Client: The target is a SET domain-containing protein: MYRPLPDGLTIKESNVQGLGLFATKDFDADIVLGIVHIQNKNFPHGYIRTALGAFYNHSEDPNCVNVKGFWHQLPVCYLKTIRTIKAGEELTAKYTLYKDFKE

The starting nanobody is: ELQLVESGGGLVQAGGSLTVSCAASGFIFRLFLMGWSRQAPGKERELVAGIDVLGNTNYADTVKGRFTISRDNAKNTLYLQMNSLKPEDTAMYYCAREGYIDRTLRTKTYWGQGTQVTVSG

Folding the sequences together gives this model.
């Protein structure tokens, strides 16, 4: 069954930037919400962006994180919660945890 | 701060088994795809195995069926069980963490110091 967005998520006008991704139910921390892109060198920028991946906004104080993983042996990026999210909250990510890495 | 410390390498006879471990610190281990790579003298580093945040795995064809990657998120530890070892498995084995570095979703791999596995016979 195809769903454009995972259950419990919707698109609304953002207070941050344009449209944004919002919870319609509560989510616990540490929940994988779904795939935001699938790596594929034959597409612009080297990936196929999913519907989920098209609508979340960047924040310096996010409630979600992008994590690398596998889906049927394909490299993918998941969106994952990092704290409890209440219904009505906007979901945001900082594309990297760059400050936590040494160069 | 960020540290990946491999251990468990050594000398083993062909057909034998060995487990290598990677102790991780300085980051939230459960949020990262972790993996093992290896490099033999005079050769390029190659991916051996990876395991993501959901436990999904990927293996190089050369080790599939013989090696098993696993993780213990409570202990911040990554493992590689190597069975049916062959002389061509001789290499320095590196623990790897893969993560995104910026808004363009480019990735960076951080490596440990490695642990030597030598397969004789």
């Amino acid at each position: 069954m195809y769903r454009p967005l995972p259950d419990g998520l919707t698109i609304k006008e953002s207070n941050v930037q344009g449209l944004g991704l919002f919870a319609t139910k509560d989510f616990d921390a540490d929940i994988v919400l779904g795939i935001v892109h699938i790596q594929n060198k034959n597409f612009p920028h080297g990936y196929i962006r999913t519907a989920l991946g098209a609508f979340y906004n960047h924040s310096e104080d996010p409630n979600c994180v992008n994590v690398k993983g596998f889906w049927h042996q394909l490299p993918v990026c998941y969106l994952k919660t990092i704290r409890t999210i209440k219904a009505g909250e906007e979901l945001t990510a900082k594309y990297t945890l760059y400050k936590d890495f040494k160069e | 701060e960020l540290q990946l410390v491999e251990s468990g390498g050594g000398l083993v006879q062909a057909g034998g088994s060995l487990t290598v471990s990677c102790a991780a610190s300085g980051f939230i281990f459960r949020l990262f795809l972790m993996g093992w790579s290896r490099q033999a003298p005079g050769k390029e580093r190659e991916l051996v195995a990876g395991i993501d945040v959901l436990g999904n795995t990927n293996y190089a064809d050369t080790v599939k069926g013989r090696f098993t990657i696993s993780r213990d998120n409570a202990k911040n530890t990554l493992y590689l069980q190597m069975n049916s070892l062959k002389p061509e498995d001789t290499a320095m084995y590196y623990c790897a963490r893969e993560g995104y570095i910026d808004r363009t979703l480019r990735t960076k791999t951080y490596w440990g110091q490695g642990t030597q596995v030598t397969v004789s016979g």

Consultant: Every structure and effect discussed here is computed, and none is measured.

Client: Numbering sequentially along each chain, how would R106->G in CDR3 change the binder's engagement with the target?

Consultant: It weakens predicted engagement. R106 has no steady target contact, yet the mutant cannot be placed confidently on the target. The contacts don't explain this, though glycine may make the loop too flexible.

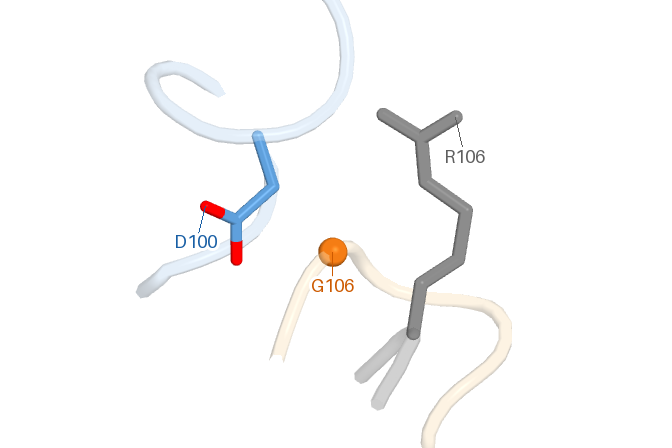
R106->G near target D100, with the old side chain in gray, the new in orange and the target in blue. Dashes in these pictures mark polar contacts in a single prediction; the text counts only contacts that most of the models share.

Client: Does the CDR3 mutant D102->G hold on more tightly?

Consultant: Seemingly not; its predicted grip loosens. D102 only grazes target Y95 and T96, but with glycine no reliable binding position emerges. The aspartate may help shape the loop.

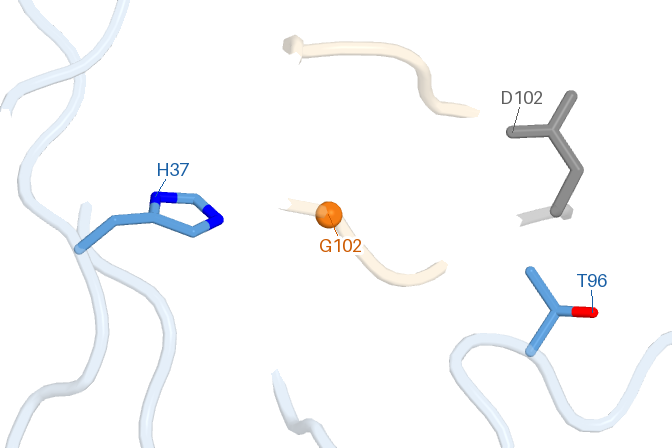
D102->G laid onto the earlier pose, beside target H37 and T96.

Client: Does pairing N58->L in CDR2 with R103->E in CDR3 sacrifice binding strength?

Consultant: Yes, predicted strength falls. N58 rests against target F70, and R103 against target H58 and Y95, whereas the mutant's placement is uncertain. Losing the polar amide or reversing the charge could be responsible.

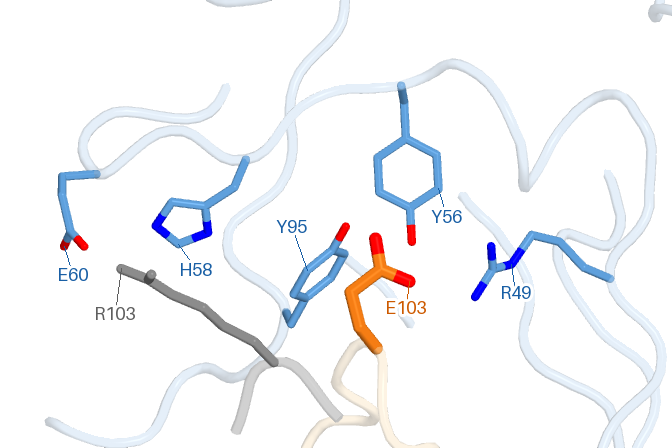
R103->E laid onto the earlier pose, among target R49, Y56, H58, E60 and Y95.

Client: What is the impact of L33->Y in CDR1?

Consultant: Predicted binding strength decreases. L33 lies against target K68, G69 and F70, and the mutant finds no convincing fit, perhaps because tyrosine is too long or polar there. The starting design remains the current lead.

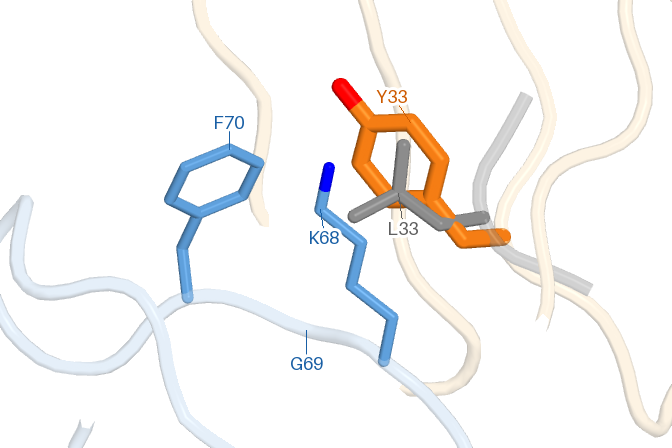
L33->Y beside target K68, G69 and F70.

Client: How would L31->Y in CDR1 change engagement?

Consultant: It strengthens predicted engagement. L31 touches only target K80, while tyrosine also reaches I82 and F101, so its ring probably covers more nonpolar surface. Binder I28 and E98 also gain packing against target E103 and K68, respectively. This mutant becomes the current lead.

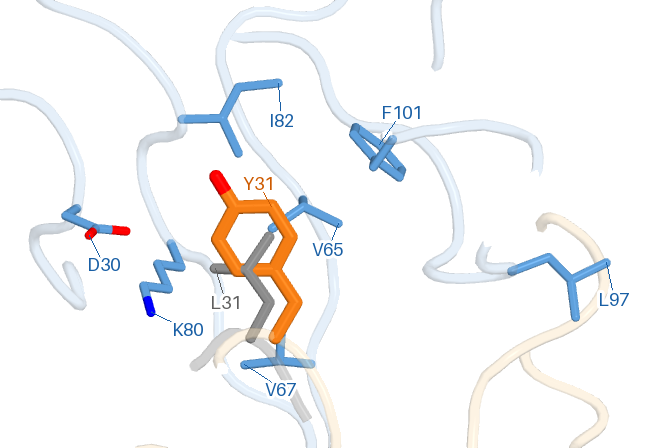
L31->Y among target residues including D30, K80, I82 and F101.

Client: Does the mutant with N58->R in CDR2 and L105->G in CDR3 hold on more tightly?

Consultant: Seemingly not; its modelled grip stays similar. Arginine leans on target F70 as asparagine does. Glycine gives up most of leucine's contact with target H37, but binder Y100 now meets that histidine, possibly compensating. Neither mutation is kept.

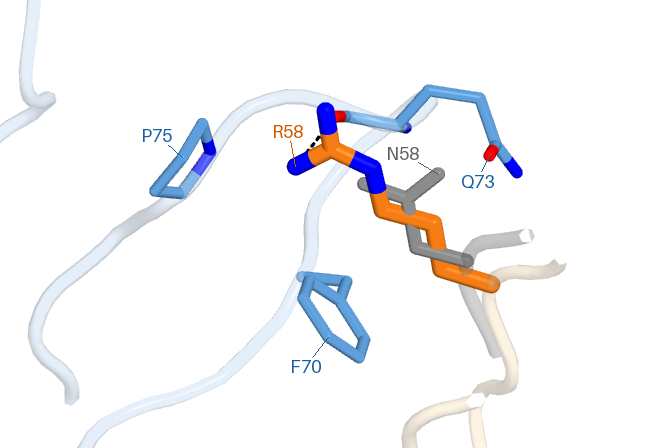
N58->R beside target F70, Q73 and P75.

Client: Does I101->Y in CDR3 sacrifice strength?

Consultant: Yes, a great deal of predicted strength is lost. I101 sits against target L97, and the mutant has no dependable placement. The larger ring may not fit with the surrounding residues as they stand, so the current lead is unchanged.

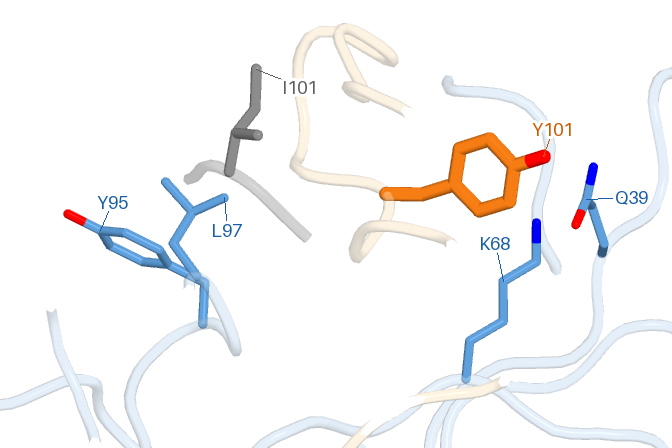
I101->Y laid onto the earlier pose, near target Q39, K68, Y95 and L97.

Client: What is the impact of L33->Y now that the binder carries Y31?

Consultant: Predicted strength decreases sharply. Tyrosine keeps leucine's contacts with target K68 and F70 but loses G69. Binder I28, Y31 and Y100 also lose their packing against target E103, F101 and N66, respectively, suggesting that a poor fit here disturbs the wider interface.

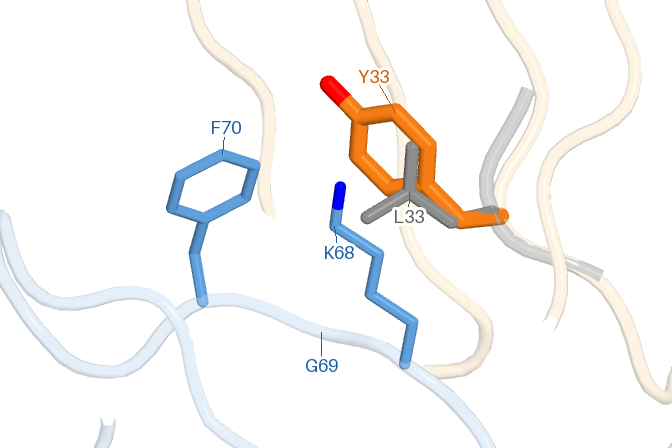
L33->Y with target K68, G69 and F70.

Client: How would Y31->L in CDR1 with L105->I in CDR3 change engagement?

Consultant: They greatly weaken predicted engagement. In the current lead, Y31 meets target K80, I82 and F101, and L105 meets target H37; the mutant cannot be positioned reliably. Undoing the earlier gain plausibly hurts, but isoleucine's different branching may contribute too.

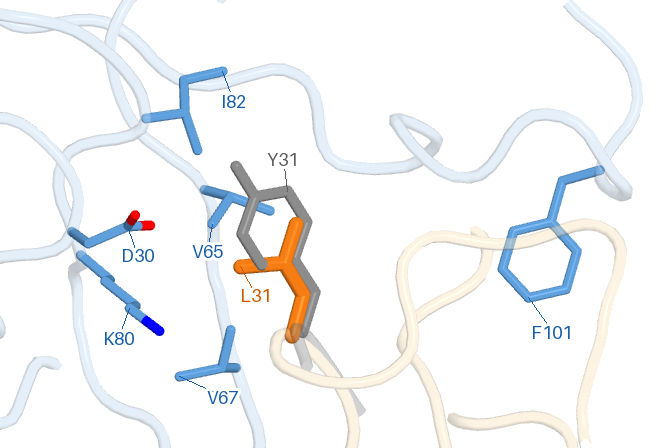
Y31->L among target residues including K80, I82 and F101.

Client: Does the CDR3 mutant T104->D hold on more tightly?

Consultant: Seemingly yes, according to the prediction. Neither threonine nor aspartate touches the target steadily, so direct contacts offer no explanation. An effect on loop shape or charge is possible. D104 joins Y31 in the current lead.

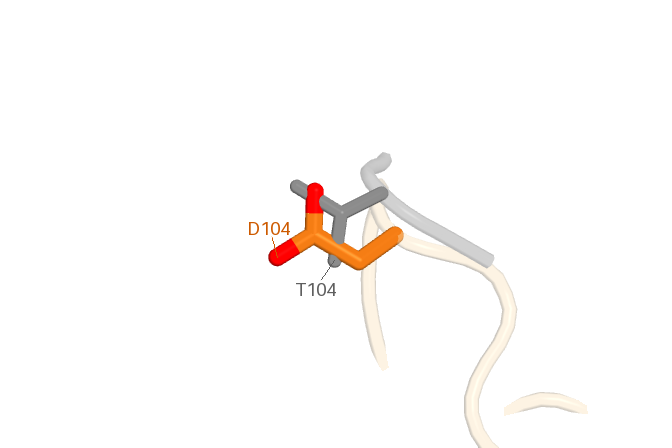
T104->D, with no target residue close enough to be drawn.

Client: Does L105->G on its own sacrifice strength?

Consultant: Yes, predicted strength drops steeply. In this lead, L105 nestles against target H37, N66 and C77, while glycine makes no lasting contact. The binder shifts, its F32 losing target T96 and L97 and its Y100 losing target K68. The earlier tolerance of glycine may reflect leucine's smaller role in that lead, or the accompanying N58->R.

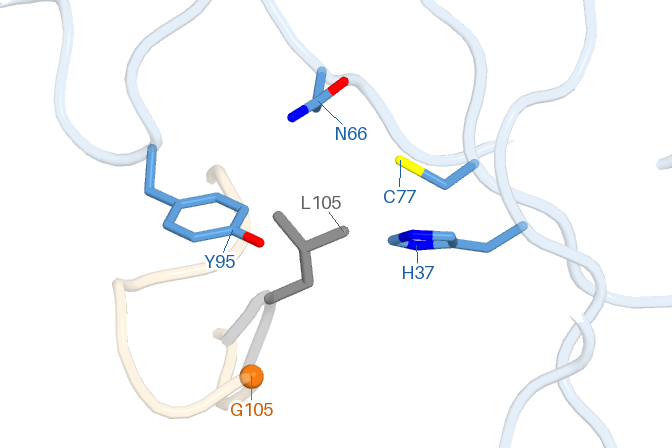
L105->G beside target H37, N66, C77 and Y95.

Client: What is the impact of I28->R in CDR1 with I51->Y in CDR2?

Consultant: Expected binding strength decreases greatly. I28 only brushes target F101 and E103, and I51 brushes target F70, yet the mutant has no trustworthy placement. Such light contacts explain little, and either the added charge or the added bulk could be at fault.

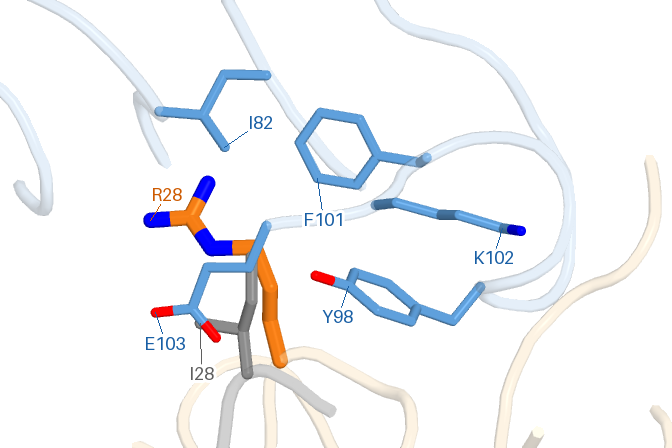
I28->R near target I82, Y98, F101, K102 and E103.

Client: How would N56->I in CDR2 with Y100->I in CDR3 change engagement?

Consultant: They severely weaken modelled engagement. N56 hydrogen-bonds to target Y78 and the F70 backbone. Y100 lies against target N66, V67, K68, C77 and Y95, hydrogen-bonds to the V76 backbone, and bonds through its own backbone to T96 and L97. The mutant finds no clear fit, perhaps because isoleucine side chains cannot hydrogen-bond, though the two effects cannot be separated.

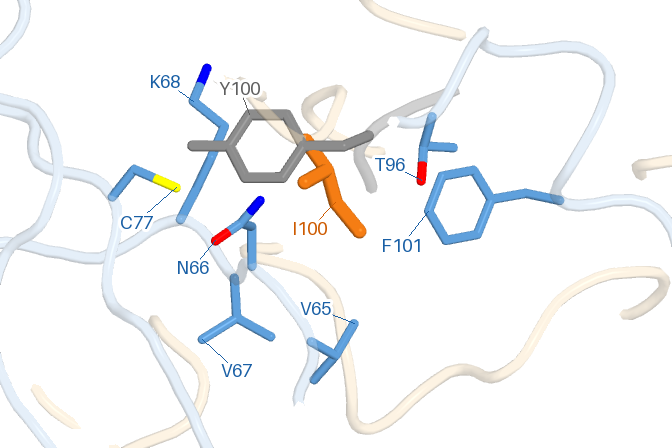
Y100->I among target residues including N66, V67, K68 and C77.

Client: Does the mutant with L33->F in CDR1 and I101->Y in CDR3 hold on more tightly?

Consultant: Seemingly yes; its predicted grip tightens, and it becomes the current lead. F33 keeps target K68 and F70 but lets go of G69. Binder position 101 leaves target L97 for K68 and C77, adding a backbone-to-backbone hydrogen bond with N66.

The binder also shifts. Its Y31 trades packing against target K80 and I82 for D30 and a backbone hydrogen bond to K80, its Y100 gains target V65, and its R30 loses packing against target D30. Since I101->Y alone hurts an earlier lead, it may need F33, D104 or the new orientation. Neither mutation earns the credit alone.

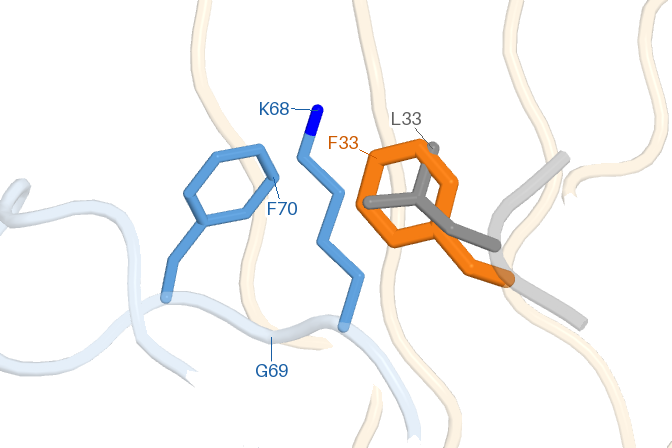
L33->F beside target K68, G69 and F70.

Client: Does R103->Y in CDR3 sacrifice strength?

Consultant: Yes, the predicted loss is large. R103 lies against target R49 and Y95 and shares a backbone hydrogen bond with Y95. Tyrosine removes a positive charge close to that of R49, yet leaves the binder's placement unresolved. Arginine's flexible reach may matter more than the repulsion.

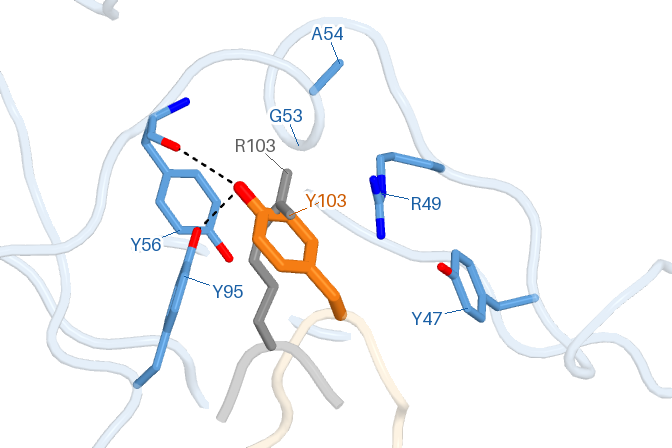
R103->Y among target residues including Y47, R49, Y56 and Y95.

Client: What is the impact of G99->Y in CDR3?

Consultant: Predicted strength decreases sharply. G99 just skims target Y98, and with tyrosine no credible binding position appears. The loop may need glycine's small size or backbone freedom.

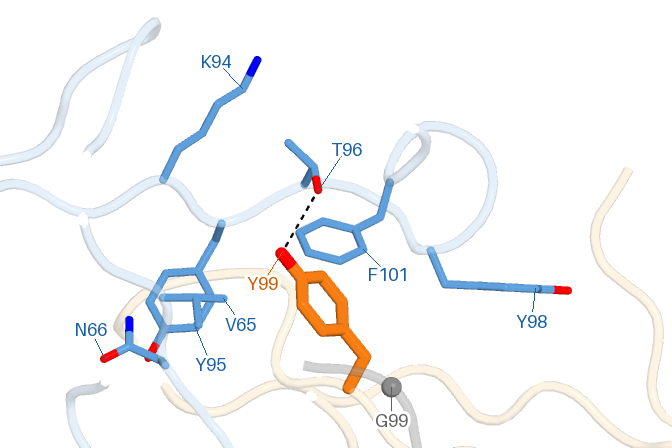
G99->Y among target residues including N66, Y95, T96 and Y98.

Client: Which design comes out best overall?

Consultant: The one carrying L31->Y, L33->F, I101->Y and T104->D: ELQLVESGGGLVQAGGSLTVSCAASGFIFRYFFMGWSRQAPGKERELVAGIDVLGNTNYADTVKGRFTISRDNAKNTLYLQMNSLKPEDTAMYYCAREGYYDRDLRTKTYWGQGTQVTVSG

It is predicted to bind far better than the starting design, with moderate confidence in the modelled interface.

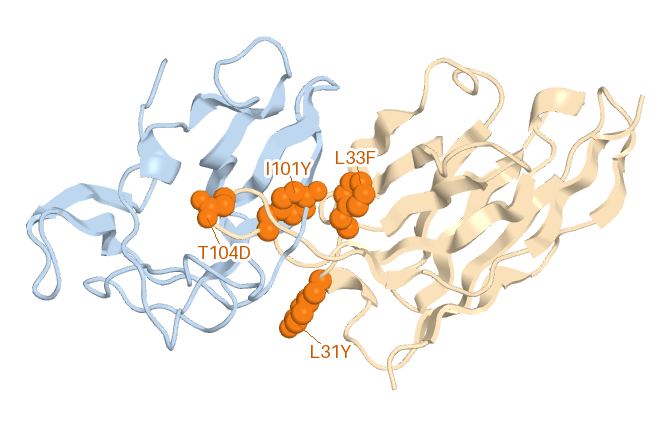
The final complex, with the target pale blue, the binder pale orange and the side chains that differ from the start as orange spheres.

Client: What does this target want from a binder?

Consultant: The predictions favor aromatic and nonpolar side chains over the target strands bearing V65 to F70, C77 and Y78. Binder F33, Y100 and Y101 supply the rings, with F33 and Y101 supported only as a pair, while V53 and L54 add packing. Tyrosine is also preferred to leucine at binder position 31, near target D30 and K80.

Polar contacts surround this patch. Binder D52 and N56 hydrogen-bond to the target F70 backbone, and binder T57 and N58 to target Q73. Binder R30 and E98 form salt bridges with target D30 and K68, respectively, though no mutant tests them. In CDR3, the predictions favor arginine at 103 against target Y95, aspartate at 104, and leucine at 105 against target H37.

They disfavor tyrosine at binder positions 33, 99 and 103, swapping N56 and Y100 together for isoleucine, and glycine at 102, 106 or, once the leucine is well packed, 105. Even a loop residue with little target contact can matter to predicted binding.